The target is a heavy-metal-associated domain-containing protein from Geothrix.

Target sequence: MSSSITLSVPTMTCGHCVSTIRKALLGLGLAEARIDLKAKEVRIAAPASAVPGVLAALSAEGYPATTL

Starting antibody Fv, numbered sequentially along its heavy (H:) and light (L:) chains: VH: QVQLVQSGAEVKKPGSSVKVSCKASGGTSGLYADIWVRQAPGQGLEWMGRIIAELGRINYAQKFQGRVTITADKSTTTAYMELSSLRSEDTAVYYCARMYYYGDIYGLSDWGQGTLVTVSS VL: DIQMTQSPSTLSASVGDRVTITCRASQSVFSYLAWYQQKPGKAPKLLIYKASSLHSGVPSRFSGSGSGTEFTLTISSLQPDDFATYYCQQTAGRTSTFGQGTKLEIK

The predicted pose of the binder on its target:
Amino acid sequence: MSSSITLSVPTMTCGHCVSTIRKALLGLGLAEARIDLKAKEVRIAAPASAVPGVLAALSAEGYPATTL
Amino acid sequence: QVQLVQSGAEVKKPGSSVKVSCKASGGTSGLYADIWVRQAPGQGLEWMGRIIAELGRINYAQKFQGRVTITADKSTTTAYMELSSLRSEDTAVYYCARMYYYGDIYGLSDWGQGTLVTVSS
Amino acid sequence: DIQMTQSPSTLSASVGDRVTITCRASQSVFSYLAWYQQKPGKAPKLLIYKASSLHSGVPSRFSGSGSGTEFTLTISSLQPDDFATYYCQQTAGRTSTFGQGTKLEIK
Repeated sequence: MSSSITLSVPTMTCGHCVSTIRKALLGLGLAEARIDLKAKEVRIAAPASAVPGVLAALSAEGYPATTL
Repeated sequence: QVQLVQSGAEVKKPGSSVKVSCKASGGTSGLYADIWVRQAPGQGLEWMGRIIAELGRINYAQKFQGRVTITADKSTTTAYMELSSLRSEDTAVYYCARMYYYGDIYGLSDWGQGTLVTVSS
Repeated sequence: DIQMTQSPSTLSASVGDRVTITCRASQSVFSYLAWYQQKPGKAPKLLIYKASSLHSGVPSRFSGSGSGTEFTLTISSLQPDDFATYYCQQTAGRTSTFGQGTKLEIK
């Protein structure tokens, strides 16, 4: 059973945003992440130790995230 | 606690380049970005760029795109900022700083002592 | 480019006063805003991150509020040690920007 971590990504406002975020998450090996454009949330199935790498990769693309 | 120690002051002529170093000492852990910020005499802070060396990610402020190069050497825990084609307006104190990616801080919690670069015509 | 504008540029106040410094962004930065204190000849020091969270070791008389495009830094009871210049910084974009600064002078 994998951990589920939800990140708020308020700058995710369009489909292009989703595409960019998905590409960044794939680069971290998080292919099964769920991206919810309406809620502006990203859910990852990963341990808490993965969160800093996700925050760094997303913020570098202009998508700073907050853990929920 | 990390200490960021920068290279010493420099006097440069217009048209030349300067490379400022920023060495981290003490306990270094976690994922971080190295950021460069400058401050002209009597003026405010100006963000120049960021490197996340562990991820190979670099971003530059548009104003410095094409003139600034930020690099890092993990073996020496040292970041570098090089600014080319110097002009008198580039006279400033140059700071390195760190942002850590745990705790959702998104702020520059560690700073170097600053390096004065003087560009005289 | 996200432009950050601080007001006032200079503020004079007495010990014990409540002071408020504002920062306005040219577009929404949501809550991704930090505040710094800088004294002459020294590097800046982080006070507030994510608009309202107090950084470790910062006195509780400092507080931040706001979201979107308008933010405030408040010092509830000004102390002599608070004489400094204050900067806001947006941390929402691919790149970052600082406000032009507010110099706080204690009478």

All structures and binding outcomes here were predicted from computed models of the complex, not measured.

The first step was H:Arg57Tyr/H:Tyr101Arg. H:Arg57 in CDR-H2 had touched Ala60 and formed a salt bridge with Glu61 (unprefixed residues are the target's), while H:Tyr101 in CDR-H3 had rested on helical Pro52, Leu55 and Ala56. The pair was expected to hurt badly, and no reliable binding mode emerged. Removing a charge partner and placing a charge against a nonpolar patch could both have contributed.

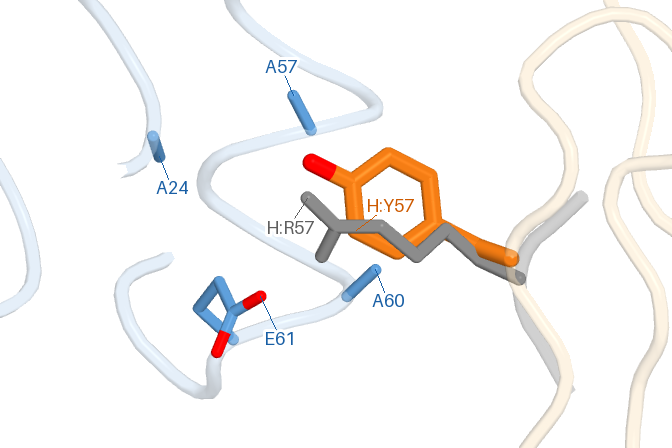
H:Arg57Tyr near Ala57, Ala60 and Glu61, with the old side chain gray, the new one orange and target residues blue. The close-ups each come from a single predicted structure, whose polar contacts are dashed; the discussion ignores those that don't recur across predictions.

Next came H:Arg50Lys/H:Tyr101Leu, changing an arginine that grazed Ser59 and Ala60, and the same helix-facing tyrosine. This too was expected to hurt greatly, and the model could not place the antibody with confidence. Leucine is hydrophobic but may have been a poor substitute for a broad, flat ring.

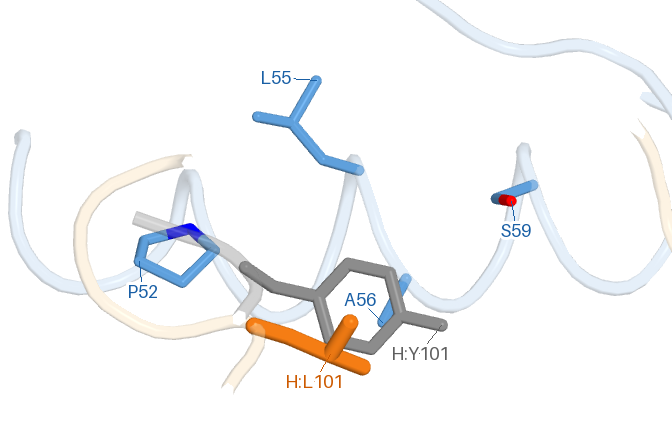
H:Tyr101Leu beside Pro52, Leu55, Ala56 and Ser59.

H:Arg50Ala/H:Tyr101His/H:Asp104Glu/L:Tyr32Asp revisited both positions and added two. H:Asp104 had hydrogen-bonded to Thr67. L:Tyr32 in CDR-L1 had lain against the loop residues Pro10 and Pro64, hydrogen-bonding to the Pro64 backbone and Thr66. The combination was expected to hurt severely. With no dependable complex to inspect, making both ring positions more polar was only a plausible cause.

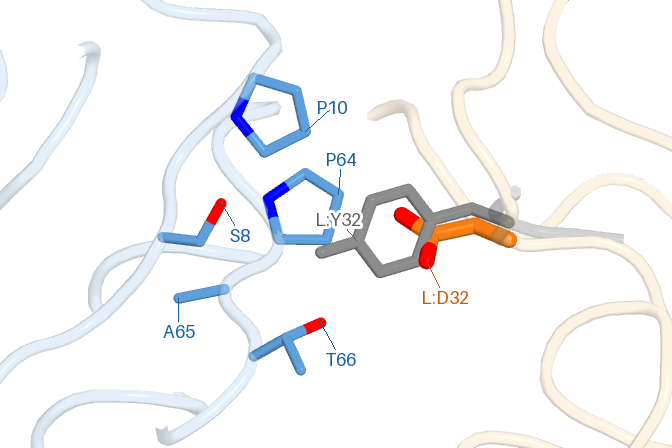
L:Tyr32Asp overlaid on the parent's pose, near Pro10, Pro64 and Thr66.

H:Tyr101Phe/L:Tyr32Phe removed the hydroxyls from the rings facing the helix and the two loop prolines. These mutations were expected to help, and the variant became the parent. H:Phe101 kept its predecessor's contacts and added Ser59, while L:Phe32 lost the hydrogen bonds but still packed against Pro10, Pro64 and Thr66. Elsewhere, H:Arg50 gained hydrogen bonds to Ser59, and L:Arg94 gained one to the Glu61 backbone. The rings apparently mattered more than their hydroxyls.

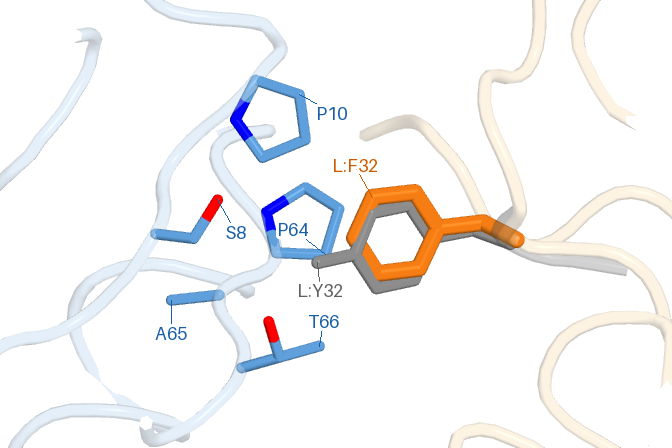
L:Tyr32Phe with Pro10, Pro64 and Thr66.

H:Arg50His/H:Leu55Val/L:Phe32Arg/L:Arg94Thr replaced both of those arginines, the ring on the prolines and a leucine covering Ala56 and Ala57. The set was expected to hurt a great deal. The antibody adopted another pose, with H:Val55 on Leu26 and Gly27, H:His50 lacking a stable partner and L:Thr94 brushing Glu32. L:Arg32 bonded to the backbone of Glu32 and Ala33 but approached the like charge of Arg22. Too many of the original anchors had probably gone at once.

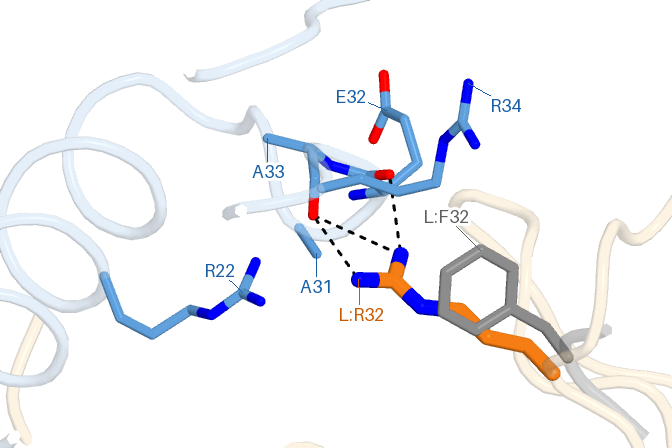
L:Phe32Arg near Arg22, Glu32 and Ala33, with the parent overlaid on the new pose.

In H:Leu31Ile/H:Arg50Tyr, the outgoing CDR-H1 leucine had touched Pro52, Gly53 and Ala56, and the arginine had bonded to Ser59. The step was expected to help and was carried forward. H:Ile31 touched the same residues, whereas H:Tyr50 only skimmed Ser59 and Ala60. H:Asn59 regained a hydrogen bond to the Ala60 backbone, and L:Arg94 lost its backbone bond. These contacts did not readily explain the gain.

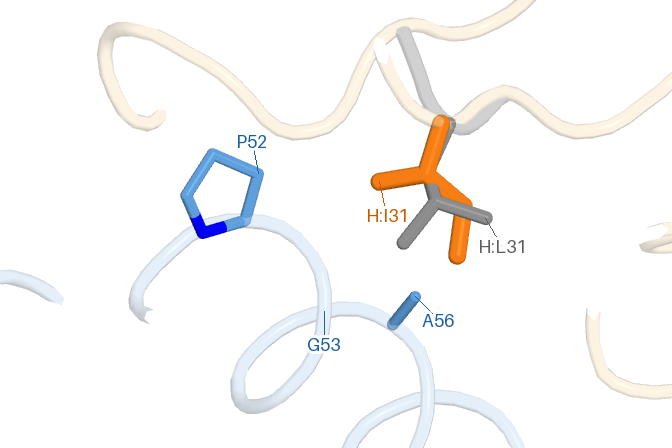
H:Leu31Ile against Pro52, Gly53 and Ala56.

L:Phe30Trp/L:Phe32Leu altered two CDR-L1 rings, the first lying on Pro10 and Thr11, the second on Pro10, Pro64 and Thr66. The exchange was expected to hurt. L:Trp30 kept both contacts, but L:Leu32 reached only Pro64, suggesting that leucine could not span the two prolines.

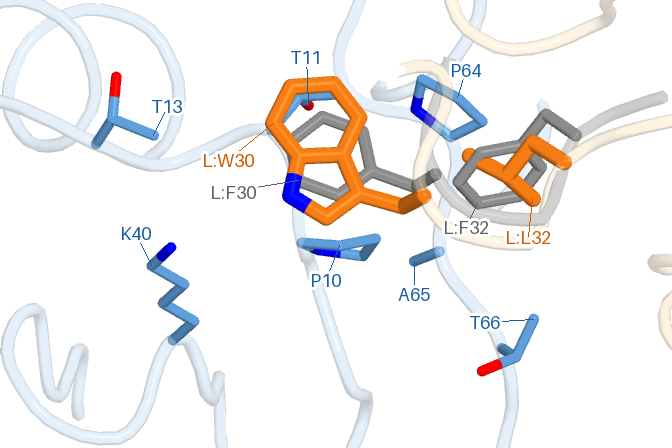
L:Phe30Trp/L:Phe32Leu near Pro10, Thr11, Pro64 and Thr66.

H:Leu55Asp/L:Phe32Gln substituted polar groups for the leucine on Ala56 and Ala57 and the ring on the prolines. Here the mutations were expected to hurt substantially. The pose shifted, leaving H:Asp55 on Ala56 alone and L:Gln32 at Pro47. Alanine and proline side chains offer no hydrogen bonds to repay the cost of stripping water from polar groups, a likely reason.

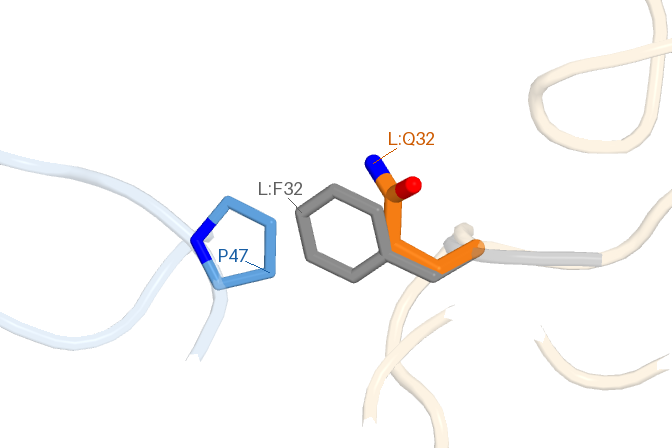
L:Phe32Gln near Pro47, with the parent overlaid on the new pose.

H:Leu55Asn/H:Asn59Arg changed that leucine again, along with the asparagine bonded to the Ala60 backbone. On balance, this was expected to hurt. H:Arg59 preserved the bond and added a salt bridge to Glu61, but H:Asn55 scarcely met the two alanines, and H:Ile31 lost Gly53. The added polar contact seemingly could not offset the poorer packing.

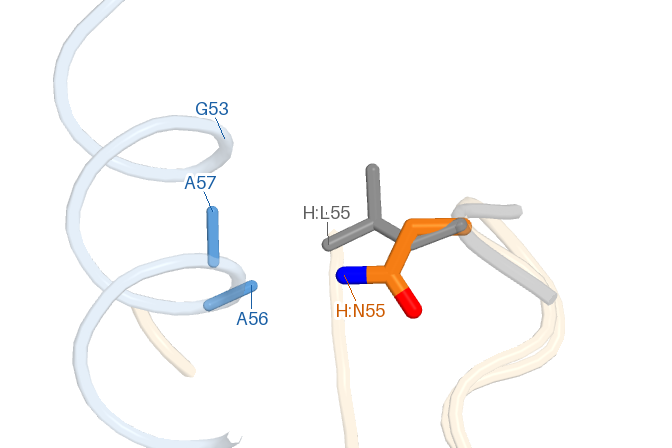
H:Leu55Asn beside Gly53, Ala56 and Ala57.

The following step, H:Phe101Lys/H:Tyr106Leu, addressed two CDR-H3 rings. One had covered Pro52, Leu55 and Ala56, while the other had touched Pro64 and Ala65 and hydrogen-bonded to the Ala65 backbone. Replacing them was expected to hurt badly. No trustworthy pose remained, perhaps because lysine suited the nonpolar helix poorly and leucine offered neither a ring nor a hydroxyl.

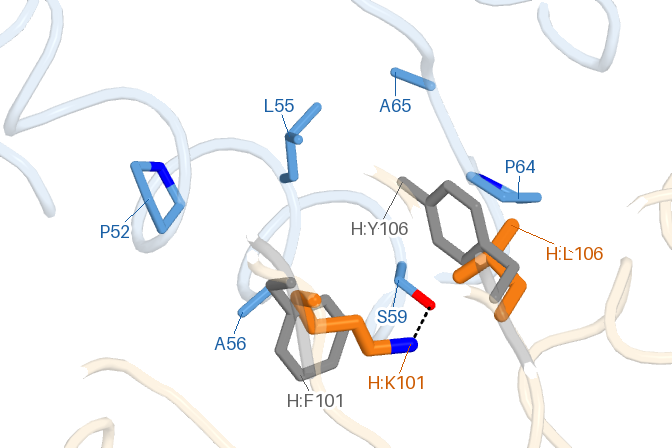
H:Phe101Lys/H:Tyr106Leu with Pro52, Leu55, Ala56, Pro64 and Ala65.

L:Phe30Asn/L:Phe32Val shrank the CDR-L1 side chains covering Pro10, Thr11, Pro64 and Thr66. The smaller pair was expected to hurt. L:Asn30 retained only Pro10, and L:Val32 made just glancing contact with Pro64. The lost coverage probably outweighed a hydrogen bond gained between H:Asp104 and Thr67 and a salt bridge between L:Arg94 and Glu61.

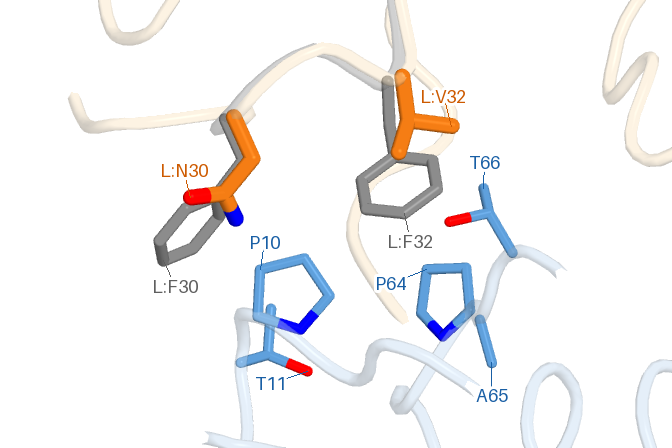
L:Phe30Asn/L:Phe32Val near Pro10, Thr11 and Pro64.

H:Tyr50Pro/H:Asp104Thr/L:Phe30Tyr/L:Arg94Gln ranged across the interface. In order, the old residues had grazed Ser59 and Ala60, engaged Thr66 and the Thr67 backbone, covered Pro10 and Thr11, and lain along Ala60, Glu61 and Gly62. Together the mutations were expected to hurt sharply. The binding mode was too uncertain to reveal why, although proline may have distorted the strand leading into CDR-H2.

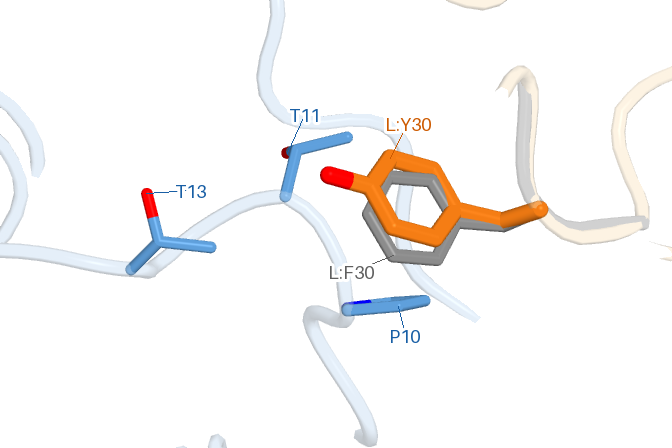
L:Phe30Tyr overlaid on the parent's pose, near Pro10, Thr11 and Thr13.

H:Tyr50Arg/H:Tyr106Arg restored the original residue at the light contact with Ser59 and Ala60 and replaced the tyrosine on Pro64 and Ala65. The two arginines were expected to hurt. H:Arg50 grazed the same residues, but H:Arg106 found no lasting contact. Although H:Ile105 reached Pro64 and the H:Gly103 backbone bonded to Thr67, these apparently did not make up for the tyrosine.

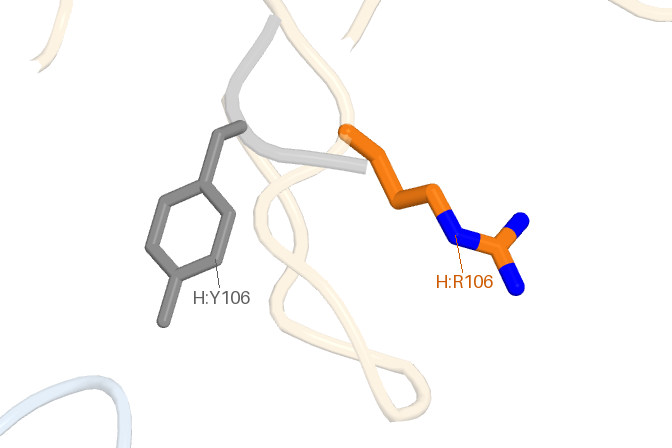
H:Tyr106Arg with the parent overlaid on the new pose and no target residue close enough to draw.

H:Tyr102Asp/H:Asp104Gly/L:Phe30Tyr/L:Ala92Val changed a tyrosine with no consistent contact, the aspartate at Thr66 and Thr67, the ring on Pro10 and Thr11, and a CDR-L3 alanine brushing Thr11, Gly62 and Pro64. This set was expected to help, giving a new parent. H:Asp102 touched Pro52, H:Gly104 grazed Leu55, L:Tyr30 held the earlier contacts and L:Val92 packed against Pro64. H:Phe101 also regained Ser59, though other contacts with Gly53 and Ala65 were lost. Fuller packing on Pro64 may have contributed, but no mutation was tested alone.

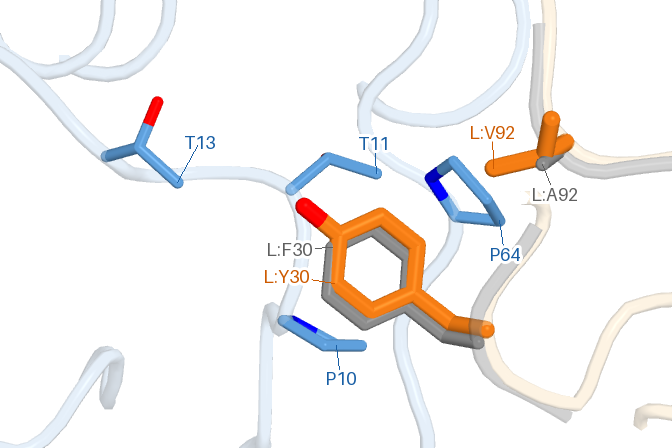
L:Phe30Tyr/L:Ala92Val beside Pro10, Thr11 and Pro64.

H:Ile52Phe/H:Arg57Tyr/H:Phe101Val/H:Gly104Trp replaced an isoleucine on Ala56, the arginine paired with Glu61, the ring on the helix and the glycine near Leu55. The result was expected to hurt considerably. H:Phe52 stayed on Ala56, H:Tyr57 covered Ala56, Ala57 and Ala60, and H:Trp104 reached Thr66. However, the salt bridge vanished, H:Val101 kept only Pro52 and Leu55, and H:Leu55 lost both alanines. The added bulk may have displaced a better-fitting arrangement.

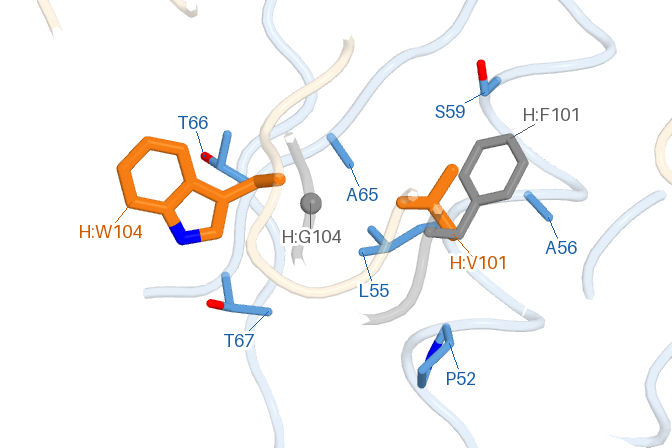
H:Phe101Val/H:Gly104Trp near Pro52, Leu55, Ala56 and Thr66.

H:Asp102Ile/L:Arg94Tyr removed charges that had touched Pro52 and Glu61, respectively. This step was expected to hurt. H:Ile102 still met Pro52, L:Tyr94 touched Glu61 and Gly62, and H:Ile31 gained Ala56. The contacts gave no clear explanation, though losing a positive charge near Glu61 might have mattered.

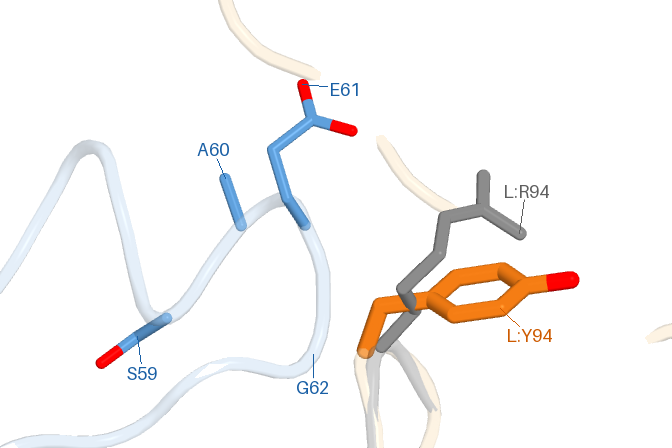
L:Arg94Tyr near Ala60, Glu61 and Gly62.

The best design was therefore the last parent, carrying H:Leu31Ile/H:Arg50Tyr/H:Tyr101Phe/H:Tyr102Asp/H:Asp104Gly/L:Phe30Tyr/L:Tyr32Phe/L:Ala92Val. Its interface was confidently modelled, and its mutations together were expected to help greatly relative to the start.

Final sequence: VH: QVQLVQSGAEVKKPGSSVKVSCKASGGTSGIYADIWVRQAPGQGLEWMGYIIAELGRINYAQKFQGRVTITADKSTTTAYMELSSLRSEDTAVYYCARMYFDGGIYGLSDWGQGTLVTVSS VL: DIQMTQSPSTLSASVGDRVTITCRASQSVYSFLAWYQQKPGKAPKLLIYKASSLHSGVPSRFSGSGSGTEFTLTISSLQPDDFATYYCQQTVGRTSTFGQGTKLEIK

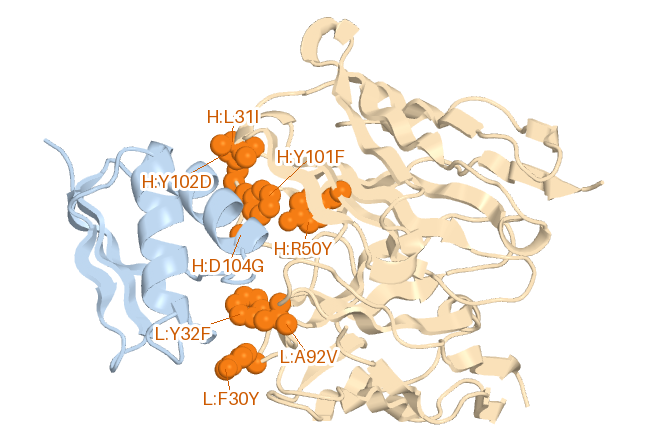
The final complex, with the target pale blue, the antibody pale orange and side chains differing from the start as orange spheres.

For this target, the predictions favored close, largely nonpolar packing on two patches. The helix from Pro52 to Ala60 suited phenylalanine at H:101, surrounded by aliphatic residues at H:31, H:52 and H:55. The loops bearing Pro10 and Pro64 suited aromatic rings at L:30, L:32 and H:106, with valine at L:92. The favored design also kept H:Arg57 and L:Arg94 beside Glu61, and hydrogen bonds from H:Asn59 and H:Tyr106 to the backbone of Ala60 and Ala65, while doing without those to Thr66 and Thr67.

Although mutations were always tested in groups, the predictions consistently argued against smaller or charged replacements for the rings at H:101, H:106 and L:32, polar residues at H:55, and removing the arginines near Glu61. Extra bulk or an extra salt bridge was not predicted to make up for lost packing on either patch.